# Fitting an antibody to an AMIN-like domain

How does an antibody grip a surface built largely of strands, where backbone groups, charged side chains and nonpolar patches lie side by side? Covering any of them displaces water, and the new contacts have to repay that cost. Our target is an AMIN-like domain-containing protein from Mycolicibacterium, and our binder is an antibody Fv.

Target sequence: MAVARQGDHDSAVLTFTGTAVPGWTAQYVTTPLQNGTGQVLALPGQSVLEVLVLETPSPFSSPAGYTGPPVVFDQATPQINTVQFSAQGAGITQVFVTVNGNQPAFDVTALTNPTRIVIDVAD

Starting design: VH: EVQLVESGGGLVQPDGSLRLSCAVSGYSIDGNNYWNWIRQTPGKGLEWVASVFVRPATFYNPSVKGRITISRDGSKNTFYLQMNSLRAEDTAVYYCAKRSDTPDGNYFDVWGQGTLVTVSS VL: DIQLTQSPSSLSASVGDRVTITCRASKSVSRYGDNLLNWYQQKPGRAPKLLIYANSNLQSGVPSRFSGSGSGTHFTLTISSLQPEDFATYYCQQYVGFTRTFGQGTKVEIK

Here is the predicted structure of the unmutated complex.
């Protein structure tokens, strides 16, 4: 997972192994719940964007699933506060993008080579 | 089969207002997707105008900022383009379009037939 | 914003000709090695139809004589053997970030 400023907006990037192009869903949630456990997460920022990446084989989509830091951030991203890995199971990867504004507009793009999900968040 | 049908085009005077409608069938506008207006001026190319996402997020081409509002009504499976303070350069065929829901692409995959808006002096 | 300029604006060609249309971007339309550029075909009185998405991926139902290539700021649409049904106007379109822009179009006419 990575976070960066893209000139006029912030982006989060989720990188996956394999060649399949995954489906995704995204929505702002008021009560972020961890998949599998049902635990309510205490997350920063004014708004929390839940991103589900679909059709990811779990636990076998990579050698050990997600092995990077569970929380990433960038001091140069005024809108995106953190990107938080939450859960991976049943072919679904759950990530939360926490944002400082009140439900700003977002756009999600899938890329290839390697497979990525890019989440752009408006200022 | 997903179908989009524009309506509400026609002749309007400068500084007037017009509301375009896009009726969607075969797909719910309450889903996780973006709904779009694209216009085409006679003899010119295509110009993206506005987009709306189901979680009330709207995007506008800077060229129309402040004069145009995109909106949706899930109960009618319809989205709208409200155009105010119309000018001669707003004369165009207006298309509504669905963004692709394929994960590896971001393109306008289903278009309506277009509705002509003419702003006459 | 990223401006797209197509070349040529129009061309005349015969059935069976190889046709190449270029699209030049004012800024890179590449992100992480993927090229965020689409090609559309439009016939008179009809809505645009997608031909190629993400630079080089052929849309379902589009003939294999159409191909896309390029990267960064320079892209081409190629029709390897022009058919009567290919006389139309072609547009490139970018989707980097939140805005969408189209090239001005290239009209392909019968010679």
């Amino acid at each position: 997972m990575a976070v960066a400023r893209q000139g006029d907006h912030d982006s989060a990037v989720l990188t996956f192994t394999g060649t399949a192009v995954p489906g995704w869903t995204a929505q702002y949630v008021t009560t972020p719940l961890q998949n599998g456990t049902g635990q309510v997460l205490a997350l920063p920022g004014q708004s929390v964007l839940e991103v589900l990446v679909l059709e990811t084989p779990s636990p076998f989509s990579s050698p050990a699933g997600y092995t990077g830091p569970p929380v990433v951030f960038d001091q140069a991203t005024p809108q995106i506060n953190t990107v938080q890995f939450s859960a991976q199971g049943a072919g679904i990867t759950q990530v939360f993008v926490t944002v400082n504004g009140n439900q700003p507009a977002f756009d999600v793009t899938a890329l290839t080579n390697p497979t990525r999900i890019v989440i752009d968040v408006a200022d | 089969e997903v179908q989009l049908v524009e309506s509400g085009g026609g002749l309007v005077q400068p500084d007037g207002s017009l509301r375009l409608s896009c009726a969607v069938s075969g797909y719910s506008i309450d889903g996780n997707n973006y709904w779009n207006w694209i216009r085409q001026t006679p003899g010119k190319g295509l110009e993206w105008v506005a987009s709306v996402f189901v979680r009330p997020a709207t995007f506008y081409n800077p060229s129309v900022k402040g004069r145009i509002t995109i909106s949706r009504d899930g109960s009618k499976n319809t989205f709208y383009l409200q155009m105010n303070s119309l000018r001669a350069e707003d004369t165009a065929v207006y298309y509504c379009a669905k963004r692709s829901d394929t994960p590896d692409g971001n393109y306008f995959d289903v278009w309506g037939q277009g509705t002509l808006v003419t702003v006459s002096s | 914003d990223i401006q797209l300029t197509q070349s040529p604006s129009s061309l005349s060609a015969s059935v069976g000709d190889r046709v190449t249309i270029t699209c030049r971007a004012s800024k890179s339309v590449s992100r992480y090695g993927d090229n965020l550029l689409n090609w559309y075909q439009q016939k008179p009185g009809r809505a645009p139809k997608l031909l190629i998405y993400a630079n080089s991926n052929l849309q379902s139902g589009v003939p294999s004589r159409f191909s896309g290539s390029g990267s960064g700021t320079h892209f081409t649409l190629t029709i390897s053997s022009l058919q009567p049904e290919d006389f139309a106007t072609y547009y490139c379109q970018q989707y980097v970030g939140f805005t969408r822009t189209f090239g001005q179009g290239t009209k392909v006419e019968i010679k």

All structures and outcomes here are computed by a structure prediction model rather than measured, and real binding may differ.

HC and LC mark the antibody's heavy and light chains, each numbered sequentially. Every variant is compared with the parent sequence, the best design up to that point.

## The light-chain loops

Problem: LC Arg100, in CDR-L3, forms a salt bridge with target Asp107. What happens when R100L puts a leucine there?

Solution: Predicted affinity decreases sharply, and the model cannot place the antibody with confidence. Leucine has no charge to offer the aspartate, so the missing salt bridge is the likely cause. Arginine stays.

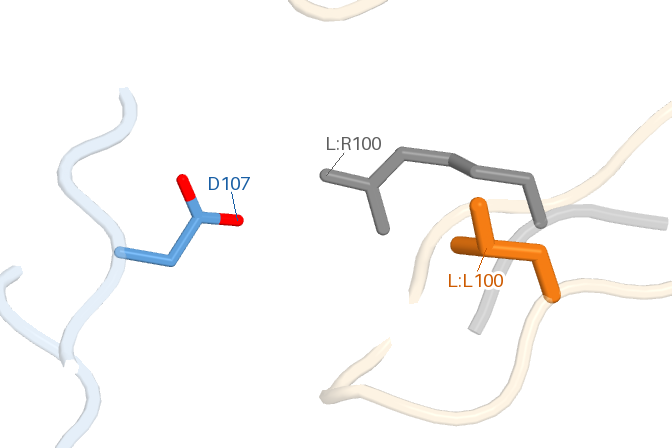
LC R100L is shown with the old side chain in gray, the new one in orange and target Asp107 in blue. The close-ups each come from a single predicted structure, whose polar contacts are dashed; the text follows the consensus of the predictions, so the two can differ.

Problem: LC Asp34, in CDR-L1, rests against target Leu111 and Thr112 and hydrogen-bonds to that threonine's backbone and side chain. How does D34N, similar in shape but neutral, compare?

Solution: It comes out ahead in the prediction and becomes the parent sequence. Asparagine keeps the hydrogen bonds and the Leu111 contact. Elsewhere, HC Tyr34 now meets target Trp24, and HC Asn106 hydrogen-bonds to target Thr109. An amide probably makes the same bonds without the cost of partly burying a charge.

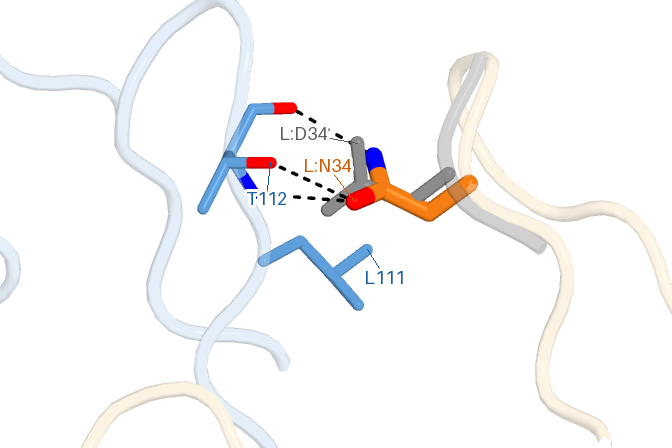
LC D34N appears beside target Leu111 and Thr112.

Problem: In the same loop, LC Arg31 hydrogen-bonds to target Ser11 and forms a salt bridge with target Asp120. What follows from R31E?

Solution: The replacement is computed to be strongly unfavorable and is dropped. No reliable arrangement of the complex emerges, plausibly because glutamate repels the aspartate that arginine attracts.

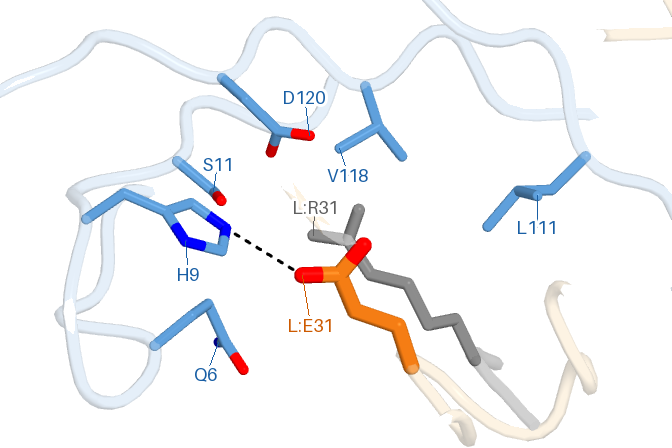
LC R31E is drawn with nearby target residues, including His9, Ser11 and Asp120.

## Around target Phe106 and Asp107

Problem: HC Tyr34, in CDR-H1, lies against target Trp24 and Asp107 and hydrogen-bonds to the backbone of target Phe106. What does removing its hydroxyl with Y34F do?

Solution: Predicted affinity is about the same, and tyrosine is retained. Phenylalanine loses the hydrogen bond but preserves the ring contacts, while HC Phe59 gains contact with target Phe106. The hydroxyl appears dispensable.

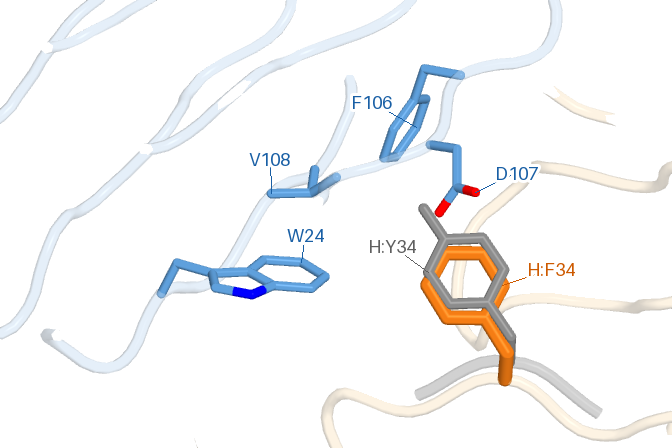
HC Y34F is shown among target Trp24, Phe106, Asp107 and Val108.

Problem: LC Gly97, in CDR-L3, only grazes target His9, Asp107 and Asp120. What if G97L gives it a side chain?

Solution: The variant comes out far behind in the prediction, so glycine stays. Leucine does contact target His9, but HC Tyr34, HC Asn106 and LC Phe98 lose touch with target Trp24, Thr109 and Ala105, respectively. The added bulk may shift the antibody, or the loop may need glycine's backbone freedom.

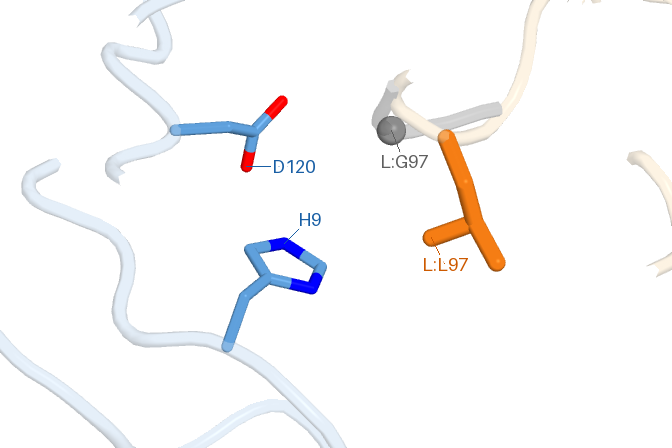
LC G97L appears with target His9 and Asp120.

## The rim at CDR-H2 and CDR-H3

Problem: HC Thr58, in CDR-H2, makes glancing contact with target Ala105. How does T58K, longer and positively charged, fare?

Solution: It comes out level in the prediction and is not adopted. Lysine also just brushes Ala105, suggesting that this side chain contributes little. Hydrogen bonds from HC Asn32 to target Ala26 and from LC Tyr32 to target Arg116 disappear without evident cost.

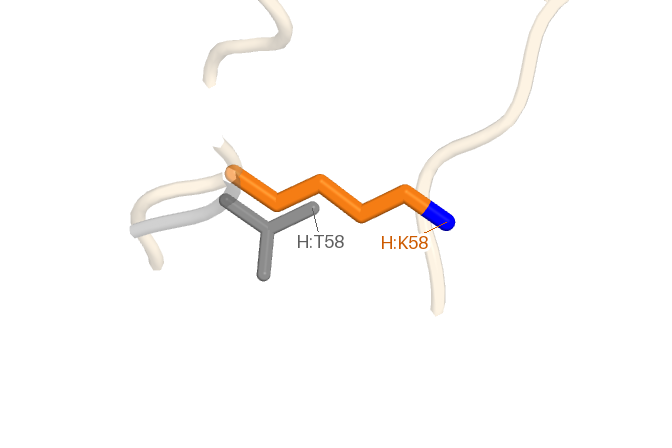
HC T58K is shown with no target residue close enough to be drawn.

Problem: HC Asp104, in CDR-H3, sits against target Val21. What does the aromatic replacement D104Y bring?

Solution: The effect is computed to be roughly neutral, and aspartate remains. Tyrosine touches target Thr112 as well as Val21, but HC Tyr34 leaves target Trp24 and LC Arg31 loses its bond to target Ser11. Gains and losses may cancel.

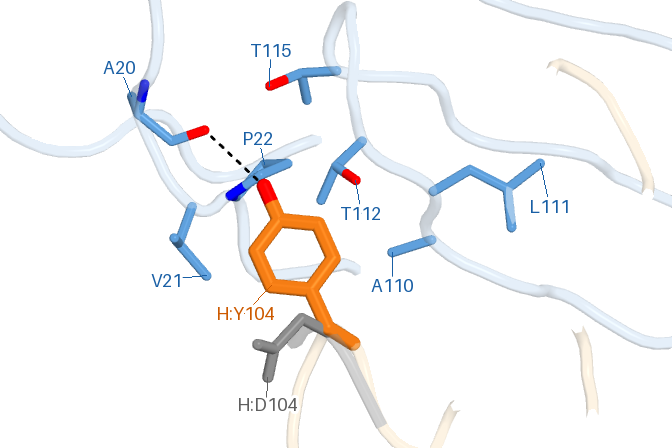
HC D104Y is drawn with surrounding target residues, including Val21, Leu111 and Thr112.

## The heavy chain along the target's strands

Problem: HC Arg55, in CDR-H2, hydrogen-bonds to target Gln27 in the starting design but has no consistent partner in the parent sequence. What happens when R55G removes the side chain?

Solution: Predicted affinity increases, and glycine is carried forward. Its backbone now hydrogen-bonds to the backbone of target Tyr28. A small, flexible residue probably lets the loop settle against that strand.

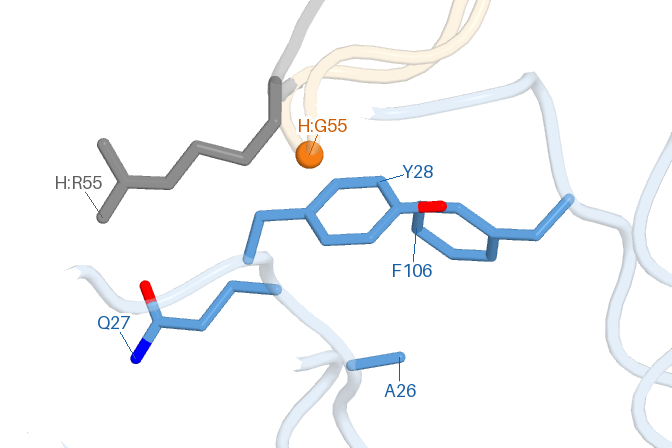
HC R55G is shown near target Ala26, Gln27, Tyr28 and Phe106.

Problem: Nearby, HC Ala57 contacts target Ala105 and Phe106. How does the much larger side chain of A57W compare?

Solution: This variant comes out behind in the prediction and is set aside. Tryptophan reaches target Gln27, Tyr28 and Phe106, but the backbone bond between HC Gly55 and target Tyr28 is lost. The ring may prop the loop away from the strand.

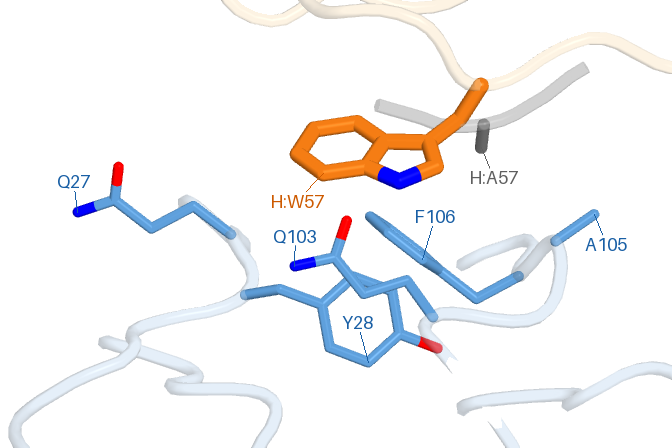
HC A57W appears among target Gln27, Tyr28, Gln103, Ala105 and Phe106.

Problem: HC Arg99, in CDR-H3, forms a salt bridge with target Asp107 and hydrogen-bonds to the backbone of target Val108. What is the effect of R99F?

Solution: Predicted affinity decreases greatly, and arginine is kept. Phenylalanine finds no lasting partner, HC Asn32 loses its hold on target Trp24 and Thr25, and HC Asp101 ends up close to target Asp107. An attraction seems to have given way to repulsion between acids.

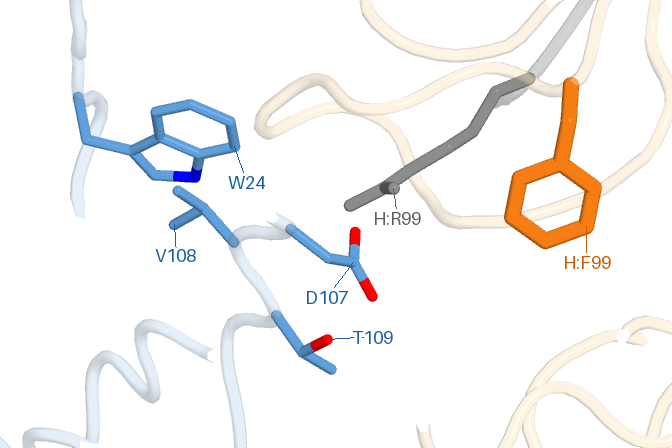
HC R99F is drawn with target Trp24, Asp107, Val108 and Thr109.

Problem: Return to HC Gly55, bonded backbone to backbone with target Tyr28. What does G55L do?

Solution: The replacement is computed to be unfavorable, so glycine remains. Leucine leans on target Gln27 and Tyr28, but the backbone bond is gone. Neither arginine nor leucine makes that bond, which supports the idea that it depends on glycine's size or flexibility.

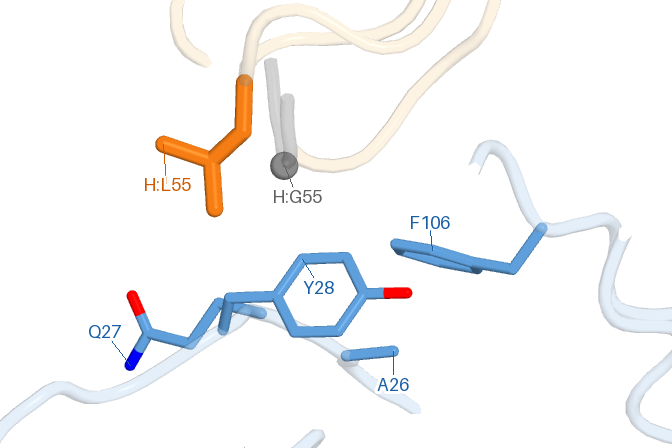
HC G55L is shown beside target Ala26, Gln27, Tyr28 and Phe106.

Problem: HC Asn32, in CDR-H1, touches target Trp24 and Thr25 and hydrogen-bonds to the Trp24 backbone. How does the nonpolar replacement N32M fare?

Solution: Predicted affinity decreases, and the parent sequence stands. Methionine lies along target Thr25, Ala26 and Gln27 without the hydrogen bond. HC Phe53 also parts from target Trp24, and HC Gly55 from target Tyr28. The short amide probably helps align both loops with the strand.

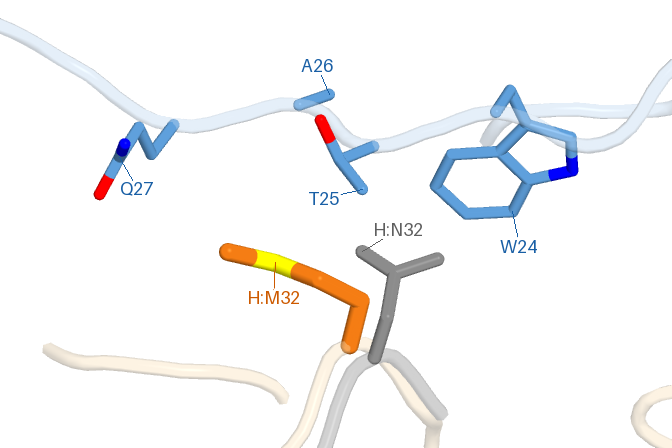
HC N32M appears alongside target Trp24, Thr25, Ala26 and Gln27.

Problem: Consider HC Arg99 again, paired with target Asp107 and the Val108 backbone. What about R99I, a branched aliphatic side chain?

Solution: Isoleucine comes out behind in the prediction and is not kept. It makes no stable target contact, and HC Tyr34 moves its hydrogen bond from target Phe106 to Asp107. That may partly compensate, but both replacements here suggest that the aspartate prefers a positive partner.

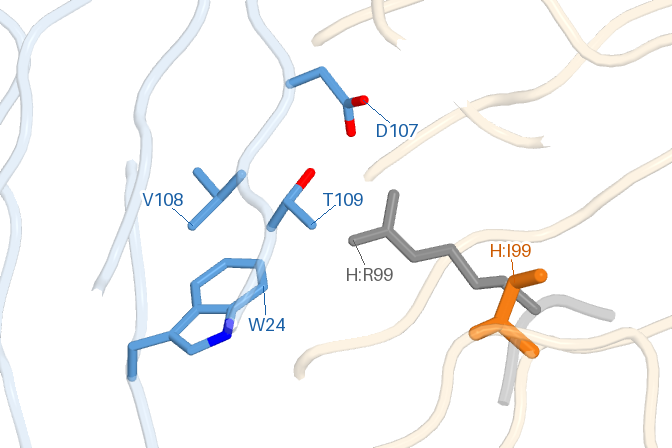
HC R99I is shown with target Trp24, Asp107, Val108 and Thr109.

## Beside target Thr112 and Ala105

Problem: LC Asn34 touches target Leu111 and hydrogen-bonds to the backbone and side chain of target Thr112. What happens with N34E?

Solution: The variant is computed to be highly unfavorable, and asparagine stays. Yet glutamate keeps those bonds and adds a salt bridge with target Arg116, so the contacts do not explain the result. Since aspartate also trails asparagine, a negative charge may be costly here.

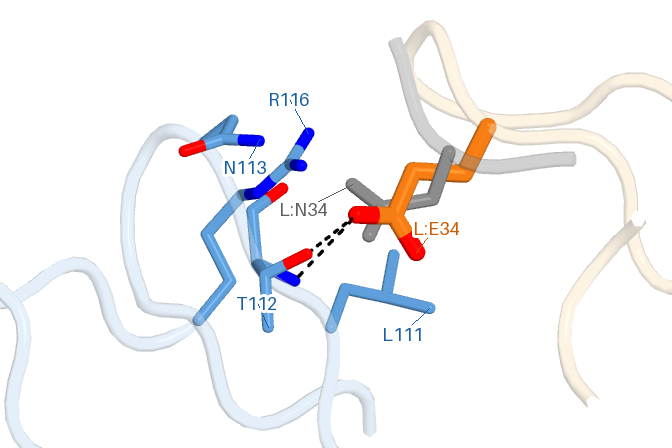
LC N34E is drawn beside target Leu111, Thr112, Asn113 and Arg116.

Problem: HC Ala57 still rests against target Ala105 and Phe106. What does adding a hydroxyl with A57S change?

Solution: The replacement is computed to be favorable and joins the parent sequence. Serine touches target Phe106 and hydrogen-bonds to its backbone. HC Pro56 gains contact with target Gln103, although HC Asn106 loses its bond to target Thr109. Unlike tryptophan, serine seems small enough to add an interaction while leaving HC Gly55 bonded to target Tyr28.

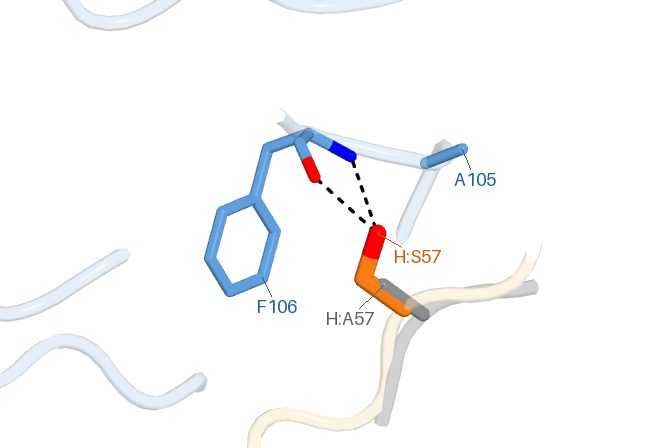
HC A57S appears next to target Ala105 and Phe106.

## The whole interface

The best design carries LC D34N, HC R55G and HC A57S. It comes out far ahead of the start in the prediction, with a confidently modelled interface.

Final design: VH: EVQLVESGGGLVQPDGSLRLSCAVSGYSIDGNNYWNWIRQTPGKGLEWVASVFVGPSTFYNPSVKGRITISRDGSKNTFYLQMNSLRAEDTAVYYCAKRSDTPDGNYFDVWGQGTLVTVSS VL: DIQLTQSPSSLSASVGDRVTITCRASKSVSRYGNNLLNWYQQKPGRAPKLLIYANSNLQSGVPSRFSGSGSGTHFTLTISSLQPEDFATYYCQQYVGFTRTFGQGTKVEIK

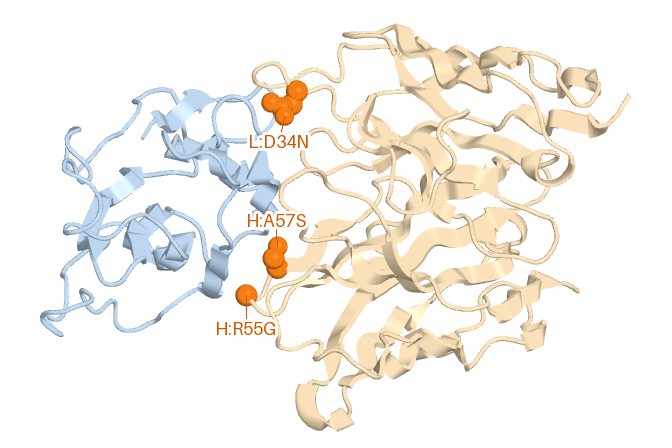
The whole final complex shows the target in pale blue and the binder in pale orange, with side chains that differ from the start as orange spheres.

What does this target want? The predictions favor arginines facing its acids: HC Arg99 and LC Arg100 at target Asp107, and LC Arg31 at target Asp120. They also favor compact, neutral residues that hydrogen-bond to its backbone: HC Asn32, HC Gly55, HC Ser57 and LC Asn34 at target Trp24, Tyr28, Phe106 and Thr112, respectively.

Aromatic rings supply much of the modelled packing. Tyrosine and phenylalanine serve about equally at HC position 34, while HC Phe53, HC Phe59, LC Tyr32 and LC Phe98 make contacts whose importance is untested. HC positions 58 and 104 tolerate the replacements tried.

The predictions argue against removing the paired positive charges, placing an acid at LC position 34, trading HC Asn32 for a longer nonpolar residue, or adding bulk at LC position 97 or HC positions 55 and 57. Along these strands, they favor a close backbone fit over extra side-chain contact.